# Side-chain swaps in a minibinder against PqqD

The target is the pyrroloquinoline quinone biosynthesis peptide chaperone PqqD from Myxococcia.

Target sequence: MGCATVRPRHDRALLEGRSVSDDARRPVLARRARLRWDAARSRHVVVVPEGVLALTEEGAEITALLDGQRSLRAVIDAVAGAHPEAPRELVEADVREFVQRLVERGYVTLEAP

Starting binder sequence: MPFRLYFIEIPDPDLSAEEWREIERLARRALREAGRSAPVFEMEDARGRPFRVYESSGLIYER

All structures and binding outcomes described here come from computation, and none has been measured.

## 1. I10V

The I10V variant shows poorer predicted binding than the starting design. Binder I10 lies on the first strand and forms a backbone hydrogen bond with target V52. Valine, one carbon shorter, keeps that bond, while the distant binder Y61 leaves target L90. These contacts do not clearly explain the loss, and isoleucine stays.

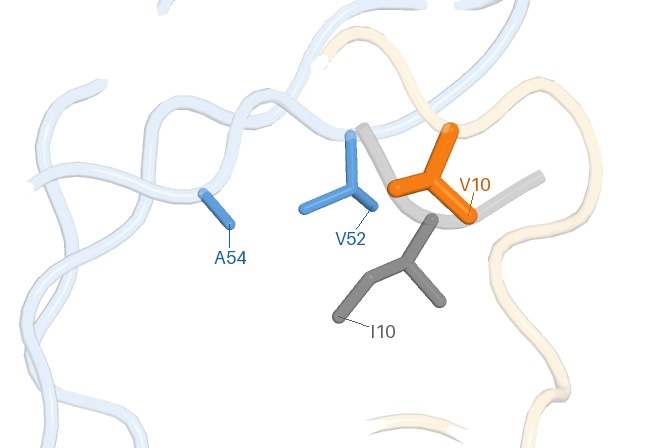
Close-up of I10V near target V52 and A54, with the old side chain gray, the new one orange and target residues blue. Only one of the repeated predictions is pictured each time, with dashes for its possible hydrogen bonds; the description keeps to bonds found in a majority of the models.

## 2. Y6S and I10Y

In the presence of Y6S and I10Y, predicted binding appears diminished. Both swaps fall on the binder's first strand, where Y6 rests against target T56 and I10 pairs with target V52. One removes an aromatic ring and the other adds one. The variant cannot be placed reliably on the target, so neither swap can be singled out, and both are dropped.

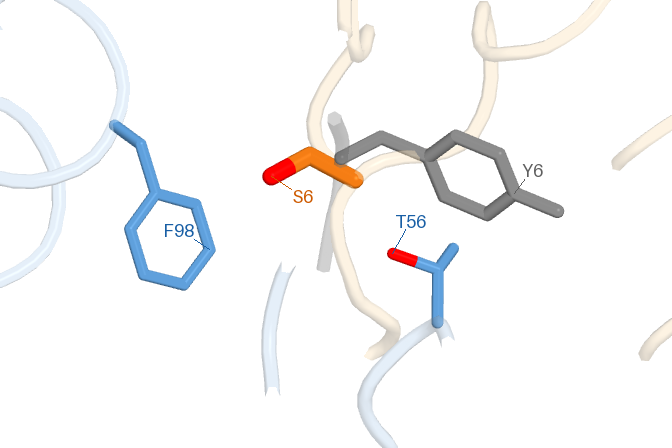
Close-up of Y6S with target T56 and F98.

## 3. S16G

Compared with the starting design, the binder carrying S16G shows essentially no change in predicted affinity. This binder loop position only grazes target R41 with either residue, so the serine side chain probably contributes little. Binder Y61 again leaves target L90, this time without evident cost. The swap is not kept.

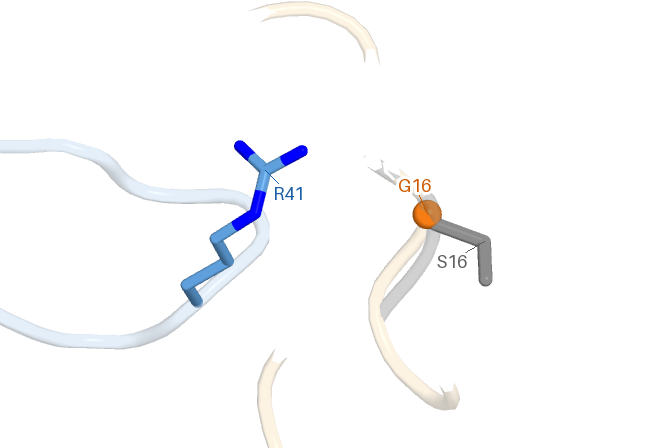
Close-up of S16G near target R41, with the old binder overlaid on the new pose.

## 4. W20L

The computed binding call for W20L is a gain. On the binder's first helix, W20 spreads across target R41, V45, V52 and A54, whereas leucine touches only R41. The binder repositions, and its F3 leaves target D94, but its D12 gains a backbone hydrogen bond with target E50 and its P13 settles against the same residue.

The bulky tryptophan may have held this loop away from the target. The W20L variant becomes the best design so far.

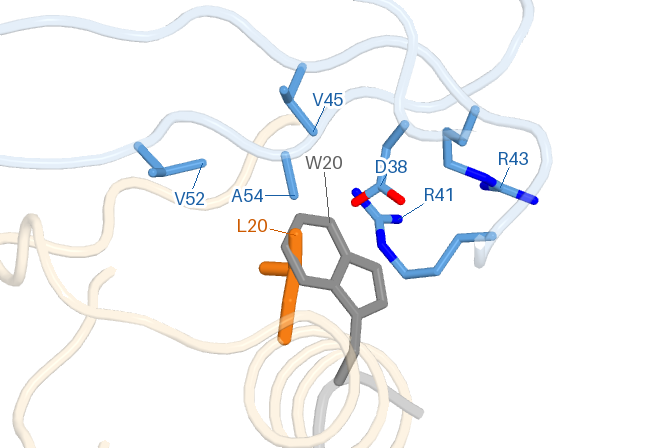
Close-up of W20L with target R41, V45, V52 and A54.

## 5. F7W

With F7W in place, the binder is predicted to underperform the best design so far by a wide margin. Binder F7, on the first strand, sits among target L53, F98, R101 and L102, a largely nonpolar site. Tryptophan retains these neighbors and also reaches target R105, but the binder moves.

Although binder P13 and L15 gain hydrogen bonds to target R41, binder R4 and D12 lose theirs to target T56 and E50. The larger ring probably disturbs the strand's seating, and phenylalanine stays.

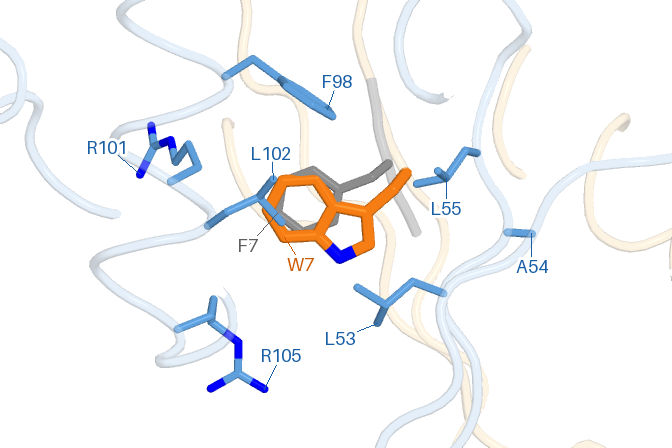
Close-up of F7W among target L53, F98, R101, L102 and R105.

## 6. L5F and G58A

The model says that L5F with G58A greatly weakens the interface. Binder L5, just before the first strand, nestles among target E58, I62, D94 and F98. Phenylalanine loses the two hydrophobic partners, I62 and F98, suggesting that a rigid ring fits less well than branched leucine.

In the binder's last loop, A58 touches target D94 but lacks the backbone hydrogen bond that G58 makes to it. Binder R4 also loses its bond to target T56. Either swap could be responsible, and neither is kept.

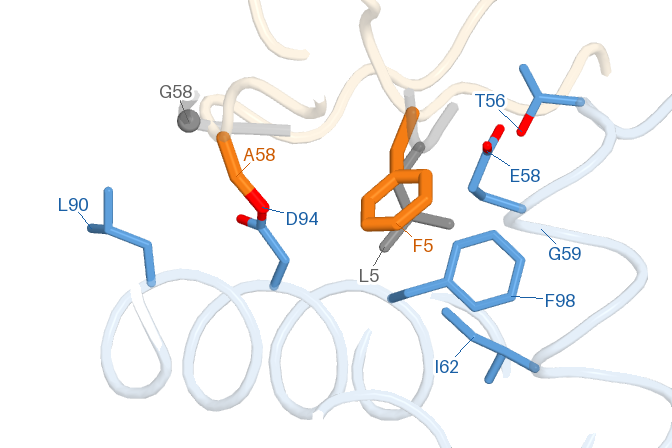
Close-up of L5F and G58A with target E58, I62, D94 and F98.

## 7. E9K and L20A

The variant with E9K and L20A shows far poorer predicted binding. Binder E9 lies against target L53, forms a salt bridge with target R105 and hydrogen-bonds to target Y107. Lysine would bring a positive charge to that arginine, while alanine would shorten the binder's reach from position 20 to target R41. Charge repulsion is plausible, but no dependable complex emerges and the swaps are not separated. Both are discarded.

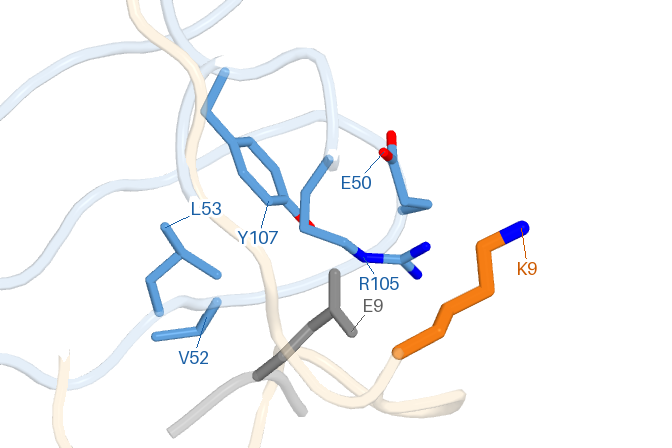
Close-up of E9K near target L53, R105 and Y107, with the variant overlaid on the earlier pose.

## 8. S37R, L59S and Y61P

In the presence of S37R, L59S and Y61P, predicted binding appears about the same. Binder loop positions 37 and 61 have no persistent partner before or after. Binder L59 rests on target L90, whereas serine only brushes target D94. New hydrogen bonds from binder S56 and S57 to target D94 and E97 may offset the lost hydrophobic contact. None of the swaps is carried forward.

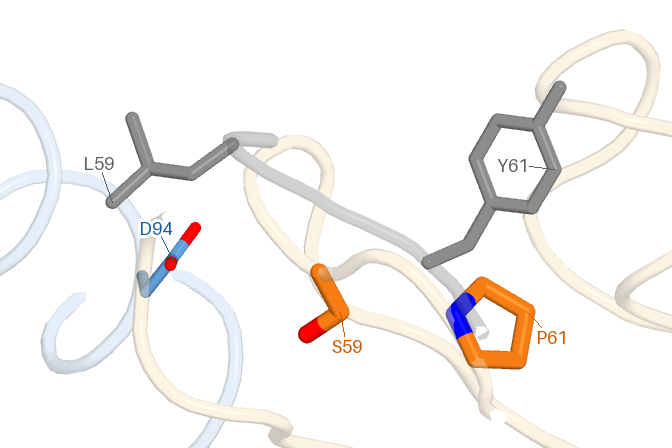
Close-up of L59S and Y61P near target D94, with the old binder overlaid on the new pose.

## 9. I10P

Compared with the best design so far, the binder carrying I10P shows a large loss of predicted affinity. No trustworthy placement is found for it. Proline lacks the amide hydrogen used in strand pairing and restricts the backbone, so it probably disrupts the pairing of binder position 10 with target V52. Since valine keeps that bond and still fares worse, side-chain shape seems to matter too. Isoleucine stays.

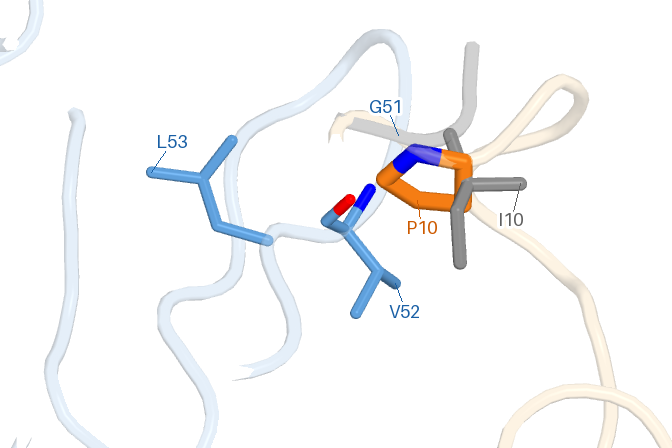
Close-up of I10P beside target G51, V52 and L53, with the variant overlaid on the earlier pose.

## 10. F7T and E24Q

The computed binding call for F7T with E24Q is a large loss. Threonine is probably too short to fill the site that binder F7 occupies between target L53 and the helix bearing F98 and L102. On the binder's first helix, glutamine removes the charge behind E24's salt bridge with target R41. The variant's position on the target is uncertain and either change could contribute, so both are dropped.

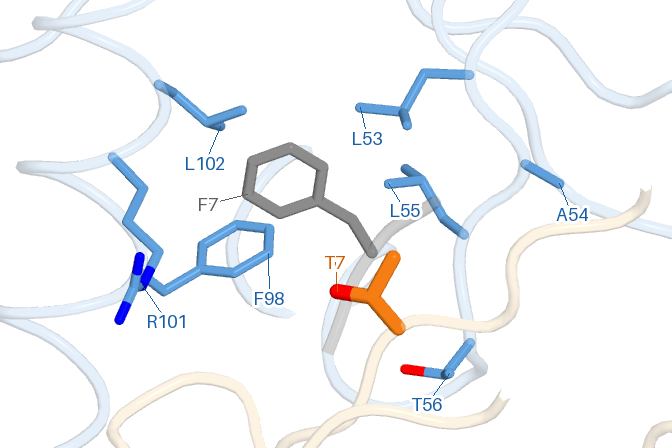
Close-up of F7T with target L53, F98, R101 and L102.

## 11. F3Y and E55H

With F3Y and E55H in place, the binder is predicted to outbind the best design so far. Binder F3, near the N terminus, touches target E58, V79 and H83, but tyrosine has no lasting partner. On the third strand, binder E55 has none either, and histidine merely grazes target R101.

The binder adjusts its position, and its S57 gains a backbone hydrogen bond to target E97. The swapped residues' own contacts do not explain the gain. Both swaps are kept in the new best design so far.

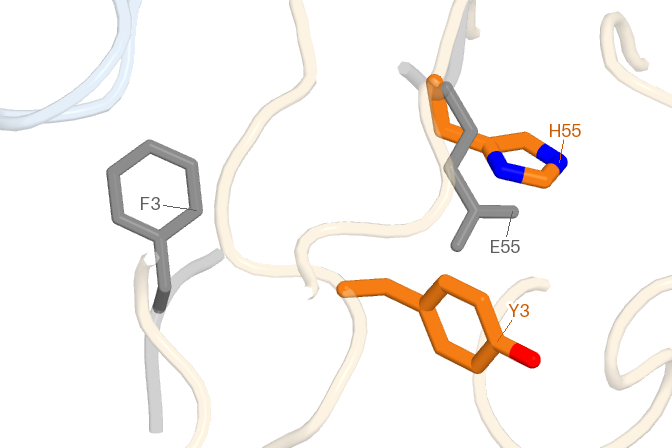
Close-up of F3Y and E55H, with the old binder overlaid on the new pose and no target residue near enough to draw.

## 12. I8N and L59A

The model says that I8N with L59A severely weakens the interface. Binder I8 pairs with target A54 through the backbone and also lies against it. Binder L59 covers target L90 and makes a backbone hydrogen bond to target D94. Both swaps remove hydrophobic surface, and no reliable complex is obtained.

Because position 59 tolerates serine in variant 8, suspicion falls more on asparagine, which generally suits strands less well than isoleucine. That remains an inference, and both swaps are dropped.

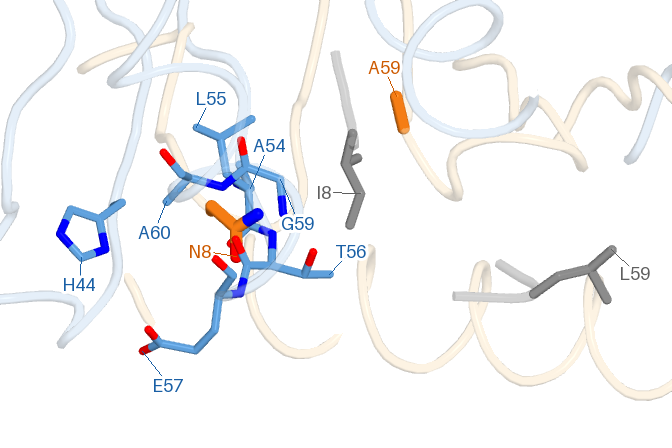
Close-up of I8N and L59A with target A54, L55 and T56, the variant overlaid on the earlier pose.

## 13. E44L

The E44L variant shows much poorer predicted binding. Binder E44, on the second strand, has no consistent partner, and leucine makes only glancing contact with target T5. Yet the binder shifts: its L5 leaves target E58, I62 and D94, while its L5 and Y6 form backbone hydrogen bonds with target T56.

The displacement of binder L5 may account for the loss, though the contacts do not reveal why this swap causes it. The swap is discarded.

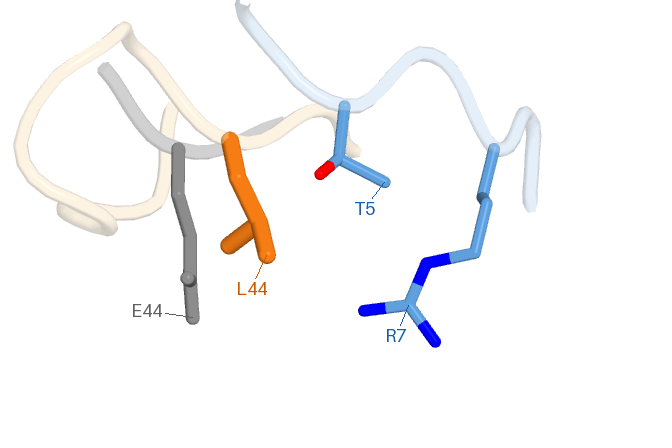
Close-up of E44L near target T5 and R7.

## 14. I8W and L20D

In the presence of I8W and L20D, predicted binding appears sharply diminished. Binder W8 preserves the pairing with target A54 and extends to target R43. Binder D20 still touches target R41 and adds salt bridges with both arginines.

However, the binder moves, and its L5 again trades target E58, I62 and D94 for T56. Attractive local contacts apparently fail to compensate for that rearrangement. Which swap drives it is unresolved, and neither is kept.

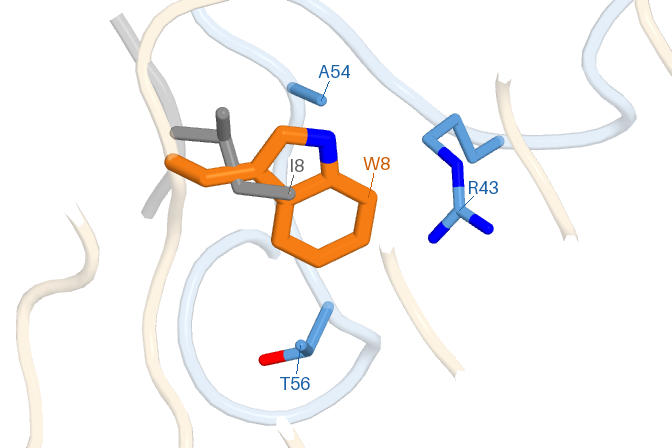
Close-up of I8W with target R43, A54 and T56.

## 15. E42D, A46S and Y54F

Compared with the best design so far, the binder carrying E42D, A46S and Y54F shows about the same predicted affinity. On the binder's second strand, D42 loses the faint contact of E42 with target V6, and loop position 46 stays unengaged.

On the third strand, binder F54 still lies against target R105, but loses tyrosine's hydrogen bond to it and the contact with target R101. Binder Y3 gains contacts with target A86 and V91, perhaps compensating. The swaps are not kept.

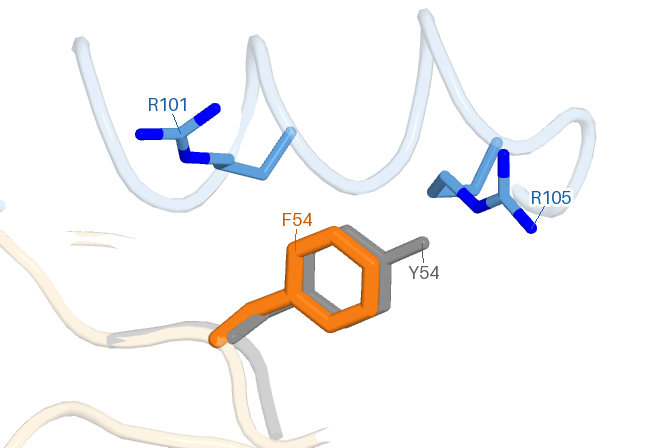
Close-up of Y54F with target R101 and R105.

## 16. F7Q and S57Q

The computed binding call for F7Q with S57Q is essentially no change. Binder Q7 retains target L53, F98 and L102, exchanges R101 for L55, and hydrogen-bonds to the backbone of F98. In the last loop, binder Q57 keeps serine's backbone bond to target E97.

Position 7 therefore seems not to require a ring. Glutamine may have the reach that threonine lacks without the bulk of tryptophan. Neither swap is adopted.

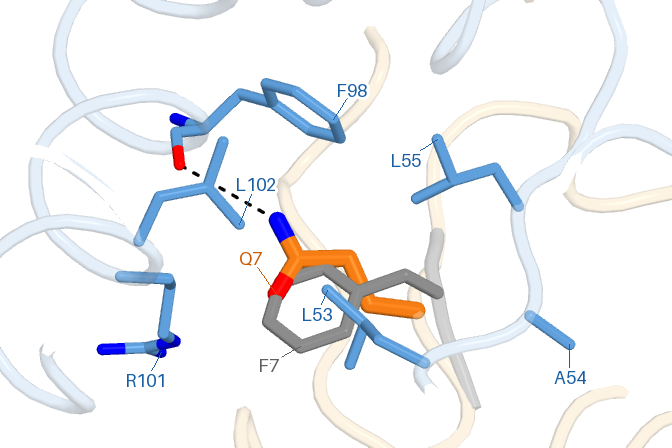
Close-up of F7Q among target L53, L55, F98 and L102.

## 17. E42D, E44Q and R52Q

With E42D, E44Q and R52Q in place, the binder is predicted to outbind the best design so far. Its second strand, previously almost unengaged, now pairs with the target's N-terminal strand. Binder D42 forms a backbone hydrogen bond with target R7 and a salt bridge with target R9, while binder Q44 pairs with target T5.

On the third strand, binder R52 sits close to the like charge of target R105. Neutral glutamine, which brushes target R9, presumably relieves that repulsion, and binder F7 now reaches R105. E42D makes no such pairing in variant 15, so it seems to depend on its companions. All three swaps enter the best design so far.

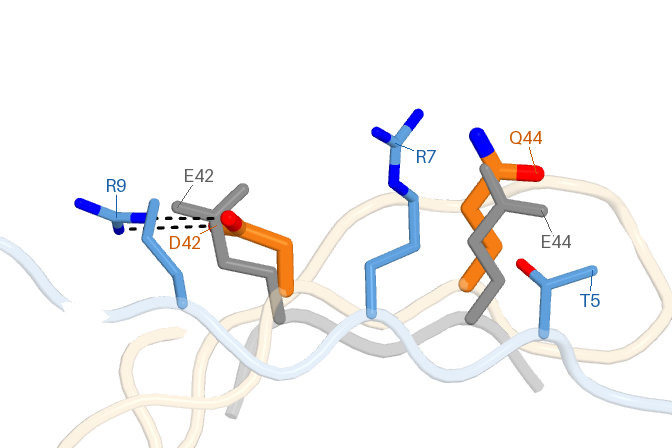
Close-up of E42D and E44Q with target T5, R7 and R9.

## 18. L20W

The model says that L20W weakens the interface. The restored tryptophan on the binder's helix touches target R43 and A54 as well as R41, and binder P13 returns to target V52. In exchange, binder D12 and P13 lose target E50, and binder A17 leaves target R41. This mirrors variant 4 and supports the inference that tryptophan hinders the neighboring loop. Leucine stays.

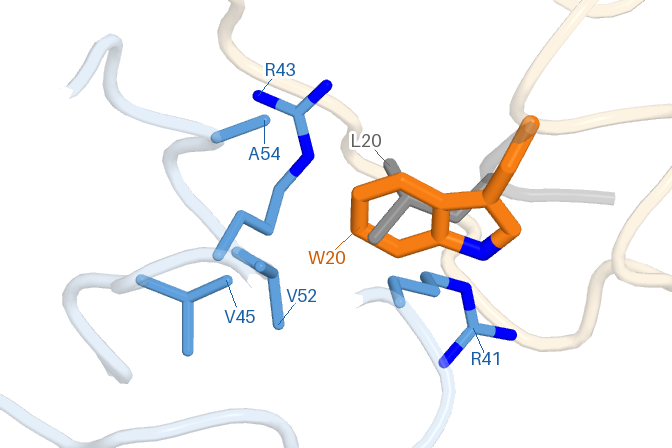
Close-up of L20W with target R41, R43, V52 and A54.

## The final design

The best design overall is variant 17, which carries F3Y, W20L, E42D, E44Q, R52Q and E55H. It is predicted to bind far better than the starting design, and its interface is modelled with confidence.

Final binder sequence: MPYRLYFIEIPDPDLSAEELREIERLARRALREAGRSAPVFDMQDARGRPFQVYHSSGLIYER

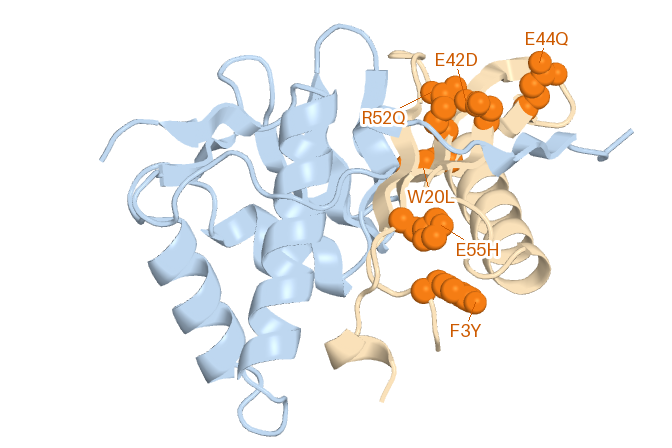
The final complex, with the target pale blue, the binder pale orange and side chains that differ from the start shown as orange spheres.

## What this target wants from a binder

The predictions favor pairing with two target strands. Binder I8 and I10 pair with target A54 and V52, extended by binder D12 at target E50. Binder V40, D42 and Q44 pair with target R9, R7 and T5. The binder's last loop adds backbone hydrogen bonds to target D94 and E97.

Along the binder's first strand and just before it, the favored side chains are leucine at position 5, against target I62 and F98, and isoleucine at 8 and 10. Position 7 suits phenylalanine, with glutamine apparently tolerated. On the helix, position 20 does better with leucine than tryptophan.

The favored charges complement the target's arginines: binder E9 meets target R105, binder E24 meets target R43, and binder D42 meets target R9. Neutral glutamines occupy binder positions 44 and 52, although their benefit is seen only in combination.

The predictions argue against tryptophan at binder positions 7 and 20, valine or proline at 10, leucine at 44, and probably positive charge beside target R105. Above all, they disfavor changes that add local contacts while unseating binder L5 or breaking the backbone bond to target E50.